The starting design was a 123-residue nanobody directed against the human mitochondrial mRNA pseudouridine synthase RPUSD3. All structures and binding outcomes described here were computed, and none was measured in an assay.

Target sequence: LGVRPVPEDAGFGTEARHQRQPRGSCQRSGPLGDQPFAGLLPKNLSREELVDALRAAVVDRKGPLVTLNKPQGLPVTGKPGELTLFSVLPELSQSLGLREQELQVVRASGKESSGLVLLSSCPQTASRLQKYFTHARRAQRPTATYCAVTDGIPAASEGKIQAALKLEHIDGVNLTVPVKAPSRKDILEGVKKTLSHFRVVATGSGCALVQLQPLTVFSSQLQVHMVLQLCPVLGDHMYSARVGTVLGQRFLLPAENNKPQRQVLDEALLRRLHLTPSQAAQLPLHLHLHRLLLPGTRARDTPVELLAPLPPYFSRTLQCLGLRLQ

Starting design: EVQLVESGGGLVKPGGSLRLSCAASGMTFSRYAAAWFRQAPGKEREFVSAISWTGDTGYARSVKGRFTISRDNAKNSLYLQMNSLRAEDTAVYYCAAMKGLDSFYDAAPYDYWGQGTLVTVSS

A model of the two together, with the target as the first chain:
């Protein structure tokens, strides 16, 4: 008995559905509060408060699968003693009534991004999903779609981004660095060829709403891919300084010479977002894992779609810039 | 060519200890996240422990407190110290590695795998 693969959708097929009401958040995100953008995790969260926030972030439960909408800024793993998603999985499991079952992270967005995290309480299910995702990537069939707001509009309305990347540890920070024309030695030293697809969904105010689909796994690859397009993701305080501007023309600066810096937005964009420069330096990363395709339960079933609603700060930005997710 | 070769498996009595080693060749191991997985007869491969390229660690709940993962980048080696072994720890243990991940996930899509080393915990 063979499992027939379902036909690939167009990779960008399903629009997110979420209730959106206009809010006054676009009008003001002032210096009046400690949290200038709605929907972020509070600072100094206790362990119990994190578990409560994650329980509230559950967007779907099907059999052994638990799906979260992870808040921006929450690391998945870290040093012993650090509050991370991984560190609180036992408490989250108990909170969800799974008692002696261990939750495993099957798929997650990184620390700085928000969106879908897929957990499994069953090792067999986790193994099957790992195989599914690996086969899909090898076949260049996307299963994950991120939404991003970019500072700048890509020249093409859709395309592929290929880059050889490596990790560096510079001044205590893990950085993803492009490598031009990687040698065989570079590959042995951890350089990996990466690939993503993109589609521009909307443009406005010099910004774009972009759907991004990674076909490889590499830390920060989507942020760096957008930097390579000279269109850094909004809120990218790690890589945006690699894009320089002279006389209105953008260009790439050498990655090894540019430490992470707070993103600088031009004055017109600040006005559109109703932000001071100080507030813009606290802008959350606008990169959200919005959609994930899972295999159907039966051989003939189409893939199951999981969706995570956009965070409130993301929706506010779209409203301010006149962008709509379609 | 990248190869991962595990060693150190064997027969041990309950409550005993073993140390597994994984020798990496054809790679600069310090640039990789690495992990141990195990597969008991008739079961799916399951996560045991992982270590990021900068040394952050994680453990499955069933082994936390009993097993310790470590790495020696100068020797291109990954280790798993297994203490207080139980019958349910009997499995083939696999070393895995992945480049480009600055943390770990217990279900990450590791690129390279070893052939495994058998650990049997039996009286």
């Amino acid at each position: 008995l063979g499992v027939r693969p379902v036909p690939e959708d167009a990779g960008f097929g399903t629009e997110a559905r979420h209730q959106r009401q206009p809010r006054g958040s676009c009008q003001r995100s002032g210096p009046l509060g400690d949290q200038p953008f709605a929907g972020l995790l509070p600072k100094n969260l206790s362990r119990e408060e994190l578990v409560d926030a994650l329980r509230a972030a559950v967007v779907d439960r099907k059999g052994p699968l638990v799906t979260l909408n992870k808040p921006q800024g929450l690391p998945v793993t870290g040093k012993p003693g650090e509050l991370t998603l991984f560190s609180v999985l036992p408490e989250l499991s108990q909170s969800l009534g799974l008692r002696e079952q261990e939750l495993q992270v099957v798929r997650a967005s990184g620390k700085e991004s928000s969106g879908l995290v897929l957990l499994s309480s069953c090792p067999q299910t986790a193994s099957r999903l790992q195989k599914y995702f690996t086969h899909a990537r090898r076949a260049q069939r996307p299963t994950a779609t991120y939404c991003a707001v970019t500072d700048g509009i890509p020249a093409a309305s859709e395309g592929k981004i290929q880059a050889a990347l490596k990790l560096e540890h510079i001044d205590g920070v893990n950085l993803t660095v492009p490598v031009k024309a990687p040698s065989r030695k570079d590959i042995l030293e951890g350089v990996k060829k990466t690939l993503s697809h993109f589609r521009v969904v909307a443009t406005g105010s010099g910004c774009a709403l972009v759907q991004l689909q990674p076909l490889t796994v590499f830390s920060s690859q989507l942020q760096v891919h957008m930097v390579l397009q000279l269109c850094p993701v909004l809120g990218d305080h790690m890589y945006s300084a690699r894009v320089g501007t002279v006389l209105g023309q953008r260009f790439l600066l050498p990655a090894e010479n540019n430490k992470p810096q707070r993103q600088v937005l031009d004055e017109a964009l600040l006005r559109r977002l109703h932000l001071t420069p100080s507030q813009a330096a606290q802008l959350p990363l606008h990169l959200h894992l919005h959609r994930l395709l899972l295999p159907g339960t039966r051989a003939r079933d189409t893939p199951v779609e999981l969706l995570a609603p956009l965070p409130p700060y993301f929706s506010r930005t779209l409203q301010c810039l006149g962008l709509r997710l379609q | 060519e990248v190869q991962l070769v595990e060693s150190g498996g064997g027969l041990v009595k309950p409550g005993g200890s073993l140390r597994l080693s994984c020798a990496a060749s054809g790679m600069t191991f310090s640039r990789y996240a690495a992990a141990w997985f195990r597969q008991a007869p008739g079961k799916e491969r399951e996560f045991v422990s992982a270590i990021s390229w900068t040394g952050d660690t994680g453990y499955a709940r069933s082994v936390k407190g009993r097993f310790t993962i470590s790495r020696d980048n100068a020797k291109n080696s990954l280790y798993l110290q297994m203490n207080s072994l139980r019958a349910e720890d009997t499995a083939v243990y696999y070393c895995a590695a992945m480049k480009g991940l600055d943390s770990f996930y217990d279900a990450a899509p590791y690129d390279y795998w070893g052939q495994g080393t058998l650990v049997t915990v039996s009286s």

Residues are numbered sequentially along each chain, without an antibody numbering scheme. The binder's CDR3 lay across the target, reaching from V76, T77 and F86 to K192, V217 and S219. CDR1 met the target around L167, E168, L188 and E189, while CDR2 placed W53 against target L167, E168, H169 and N174. Two framework residues, E44 and R61, extended the interface to target S127 and E102, respectively. Each trial was compared with its parent, the best design up to that point.

## Trial 1: M98W+P109A

M98W+P109A, in CDR3, was predicted to be a large regression from the parent. Both original residues had rested on target V217, and P109 also on target R137. The tryptophan found no stable partner, the alanine only grazed V217, and CDR1 lost hydrogen bonds to the target backbone. Excess bulk at 98 or loss of the proline ring could each have been responsible.

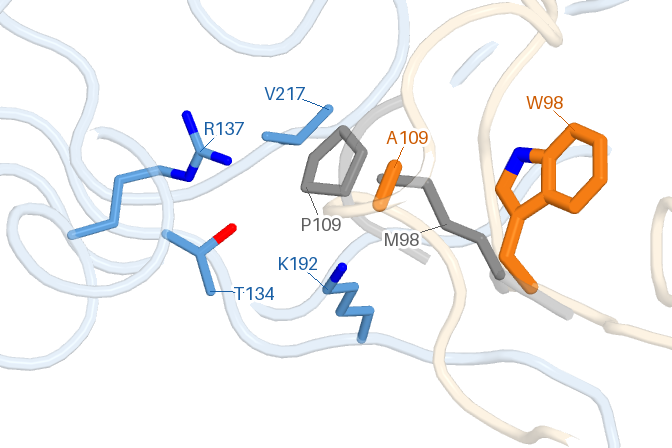
M98W+P109A near target R137, K192 and V217, with old side chains in gray, new ones in orange and target residues in blue. The close-ups each come from a single predicted structure, whose polar contacts are dashed; the discussion ignores those that don't recur across predictions.

## Trial 2: D111A

The predicted affinity of the D111A variant came out far behind that of the parent. This CDR3 aspartate had formed a salt bridge with target K192. With alanine, the binder adopted a different pose that put position 111 against target F86, suggesting that the charge had helped to orient the loop.

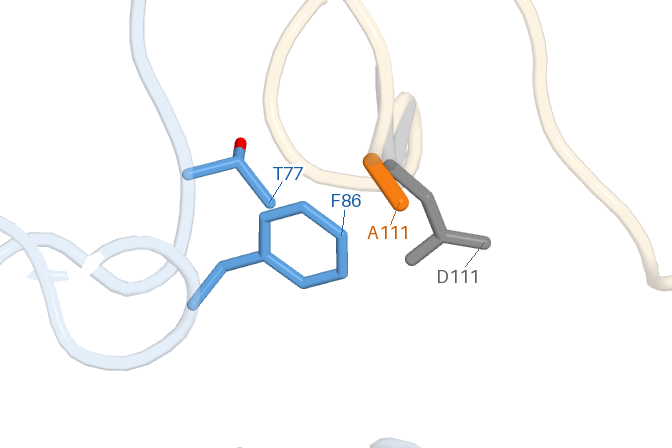
D111A with target T77 and F86, the parent superimposed on the new pose.

## Trial 3: T54W

In the model, T54W appeared to leave the binder much worse at binding the target. The small CDR2 threonine had sat against target H169, whereas the variant could not be placed reliably. There may have been no room for a second indole beside binder W53.

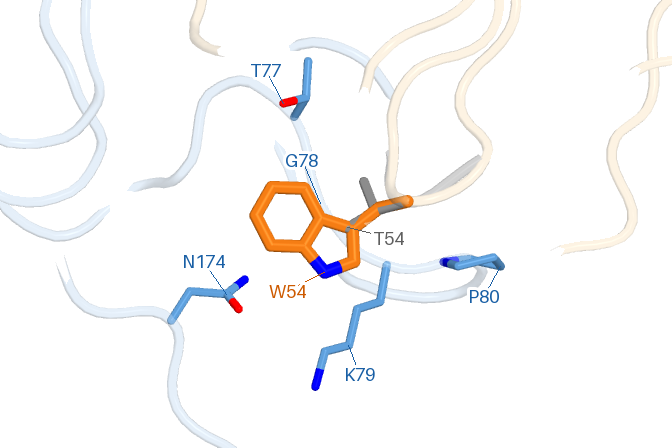
T54W with target T77, K79, P80 and N174, the parent superimposed on the new pose.

## Trial 4: T28I+G100V

T28I+G100V registered as a large predicted step back from the parent. T28 in CDR1 and G100 in CDR3 had made backbone-to-backbone hydrogen bonds with target L188 and S219, respectively, and the variant had no dependable pose. Glycine permits backbone angles that valine disfavors, a plausible cause, although the two replacements were not separated.

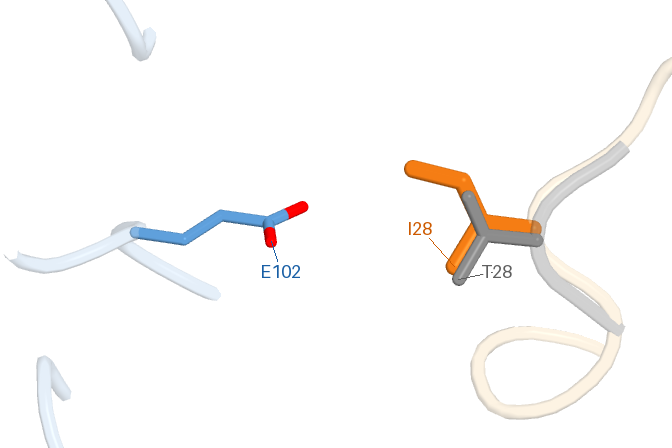
T28I with target E102, the parent overlaid on the new pose.

## Trial 5: M98V+L101D

Set against the parent, M98V+L101D fell far behind in computed affinity. Shortening CDR3 residue 98 removed its packing on target V217 and left only a glancing contact with target K192. Residue 101, previously just in reach of target L167 and S219, now lay on V217 as an aspartate. Covering a hydrophobic side chain with a carboxylate may have been costly.

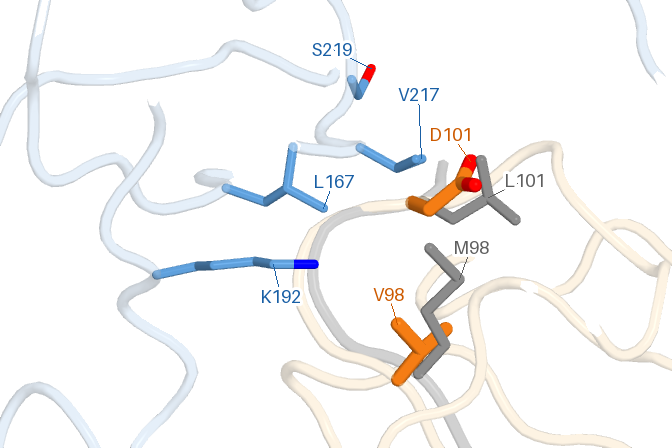
M98V+L101D among target L167, K192, V217 and S219.

## Trial 6: M98E+P109E

M98E+P109E appeared to make the modelled binder slightly better at binding, and both replacements were carried forward. Position 98 exchanged its packing on target V217 for a salt bridge with target K192. E109 kept the proline's contact with V217 but not that with target R137. The new charge pair probably helped, perhaps offset by hydrogen bonds lost at binder R61 and G100, but neither replacement was tested alone.

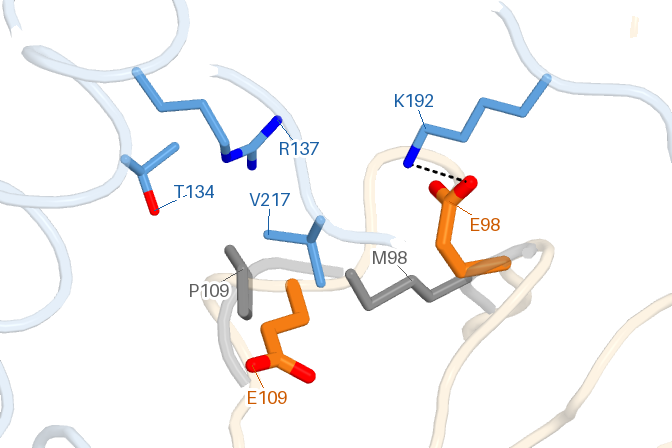
M98E+P109E beside target R137, K192 and V217.

## Trial 7: G100H

G100H amounted to a large predicted regression from the new parent. The glycine had been hydrogen-bonded to the backbone of target S219, and with histidine no trustworthy pose emerged. This single replacement implicated position 100 directly, probably because so close an approach of the two backbones left little space for a side chain.

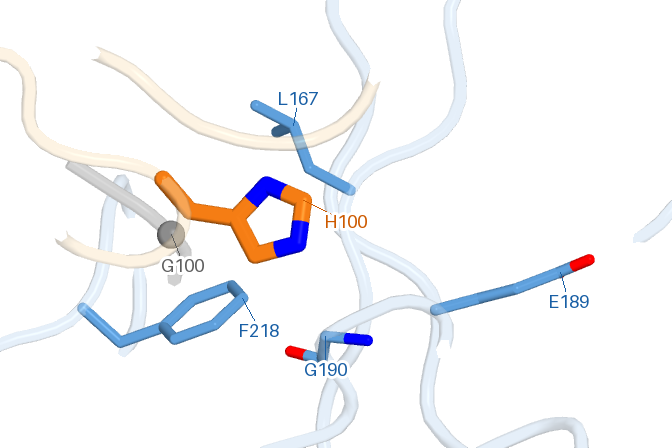
G100H with target L167, E189, G190 and F218.

## Trial 8: Y105H+E109P

The expected affinity of Y105H+E109P trailed the parent's by a wide margin. In CDR3, Y105 had covered target V76, T77, F86 and V105. The pose changed, leaving the histidine on target V76 and A108 and moving residue 109 from target V217 to S219. Since the starting design had accommodated P109, the smaller, more polar ring at 105 seemed the likelier cause, though this remained unproven.

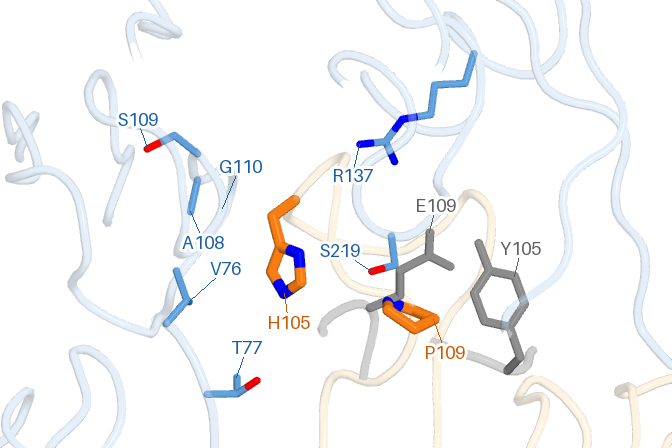
Y105H+E109P with target V76, T77, A108 and S219, the parent overlaid on the new pose.

## Trial 9: G58T

In the model, G58T left the binder better at binding the target, and it was retained. The CDR2 glycine had made no consistent contact, and the threonine merely brushed target G78, while binder D56 lost its packing on target K79. These contacts did not explain the gain, although a β-branched residue may have steadied the local backbone.

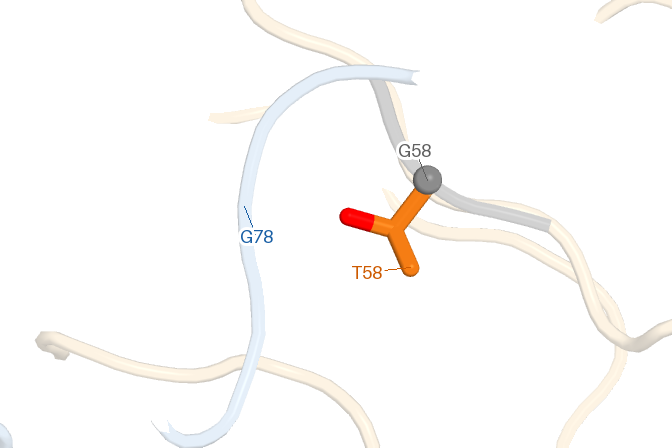
G58T next to target G78.

## Trial 10: W53M+T57L+A108N

W53M+T57L+A108N brought essentially no predicted change from the parent and was not kept. In CDR2, methionine retained only target L167 from the tryptophan's broad footprint, and residue 57 remained at the fringe of target G78 and P80. In CDR3, asparagine extended the packing of position 108 from target Q130 to K131 and T134, but lacked the alanine's backbone hydrogen bonds. Gains and losses may have cancelled.

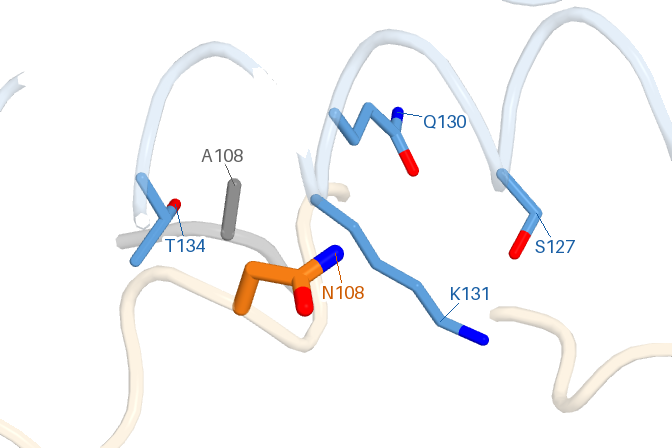
A108N alongside target S127, Q130, K131 and T134.

## Trial 11: K99L+S103E+A108H

The computed affinity of K99L+S103E+A108H came out ahead of the parent's, and all three CDR3 replacements were carried forward. Leucine gave up the lysine's hydrogen bonds to the target backbone but stayed against target G190 and K192, removing a positive charge beside the latter. Where serine had scarcely reached target T77, the longer glutamate hydrogen-bonded to both its backbone and side chain and leaned on target V76. Histidine spread beyond the alanine's packing on target Q130 to S127 and K131 in the same helix. Any of these changes could have contributed.

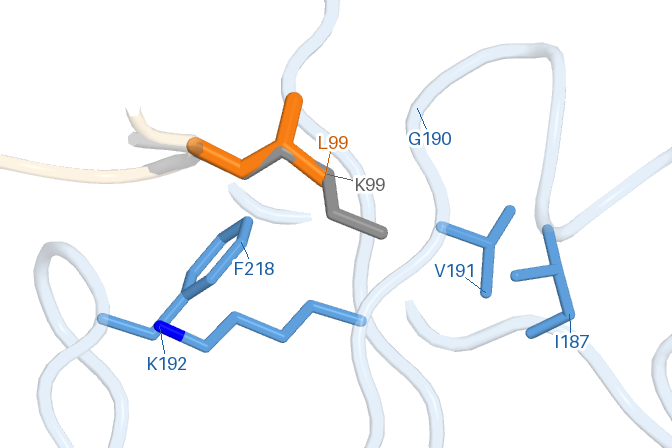
K99L among target I187, G190, V191 and K192.

## Trial 12: T57G+G100F+E109Y

T57G+G100F+E109Y appeared to make binding much weaker in the model. Residue 57 stayed peripheral, and Y109 added target R137 to the existing contact with target V217. F100, however, lost the glycine's backbone hydrogen bond with target S219 and found no lasting contact in return. Given the G100H result, this was the most likely source of the decline.

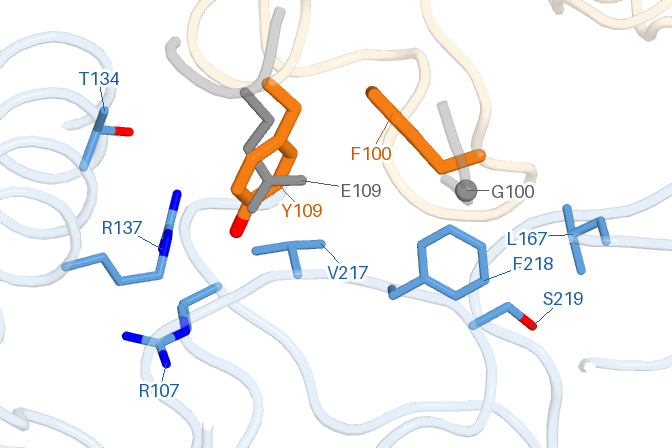
G100F+E109Y near target R137, L167, V217 and S219.

## Trial 13: W53Y+L101A

W53Y+L101A was predicted to be a major setback relative to the parent. The tyrosine hydrogen-bonded to target N174 but no longer covered target E168 and H169, and binder T54 also lost H169. Residue 101 only skimmed target V217 before and after. Because W53M had lost more coverage in a variant that broke even, reduced packing at 53 seemed an incomplete explanation. L101 may have supported the shape of CDR3.

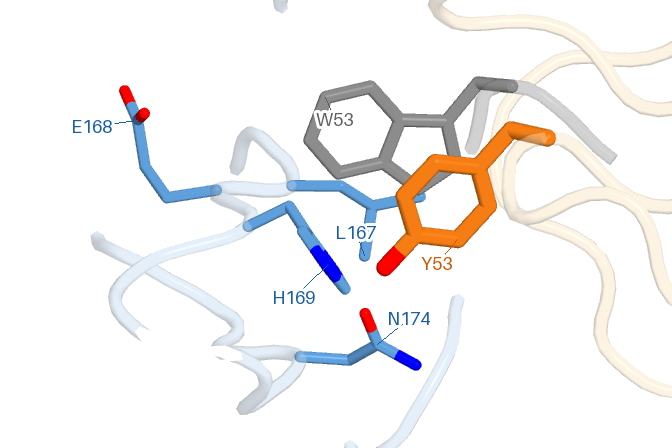
W53Y with target L167, E168, H169 and N174.

## Trial 14: D106Q

The predicted affinity of D106Q came out about even with that of the parent, which was retained. The CDR3 aspartate had rested on target Q130, whereas glutamine made only faint contacts with target V106, R107, A108 and Q130. The negative charge therefore seemed dispensable here.

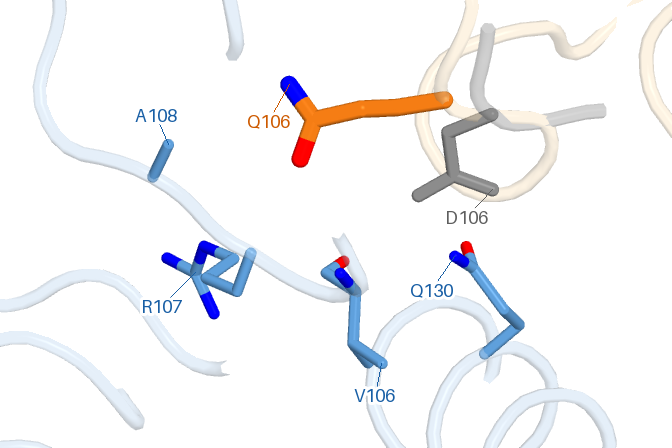
D106Q near target V106, R107, A108 and Q130.

## The best design and the preferences of the target

The best design came from trial 11 and carried G58T+M98E+K99L+S103E+A108H+P109E. It was predicted to bind far better than the starting design, and its interface was modelled with confidence.

Final design: EVQLVESGGGLVKPGGSLRLSCAASGMTFSRYAAAWFRQAPGKEREFVSAISWTGDTTYARSVKGRFTISRDNAKNSLYLQMNSLRAEDTAVYYCAAELGLDEFYDAHEYDYWGQGTLVTVSS

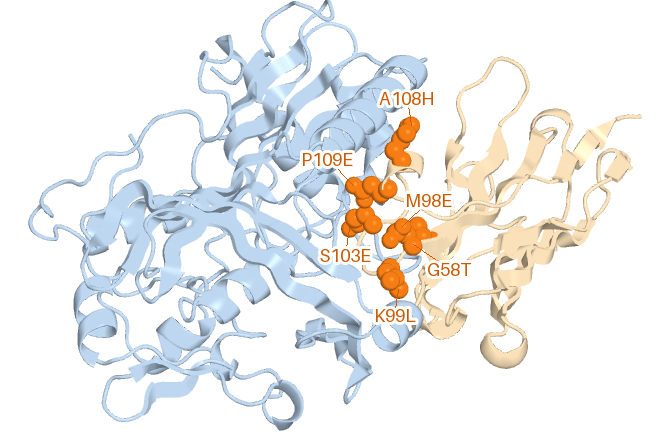
The final complex, with the target in pale blue, the binder in pale orange and the side chains that differ from the start as orange spheres.

The predictions favored an interface carried mainly by CDR3. Single replacements gave the firmest evidence, supporting glycine at binder position 100 against target S219, an acid at 111 (paired initially with target K192 and finally with R138), and, in CDR2, threonine over tryptophan at 54 and over glycine at 58.

Combined replacements suggested, less certainly, that target K192 was best met by an acid at binder position 98 and a neutral aliphatic residue at 99. They also favored a long hydrogen-bond acceptor at 103 for target T77, tyrosine at 105 for the hydrophobic patch around target F86, histidine at 108 along the target helix bearing Q130, and glutamate at 109. Tryptophan gave the broadest coverage at binder position 53, although methionine was tolerated in one combination, and position 106 accepted an amide.

The predictions argued most clearly against adding a side chain at binder position 100, adding bulk at 54 or removing the charge at 111. Variants that replaced L101, or placed tryptophan or valine at 98, also fared poorly in the model, though always with another replacement present.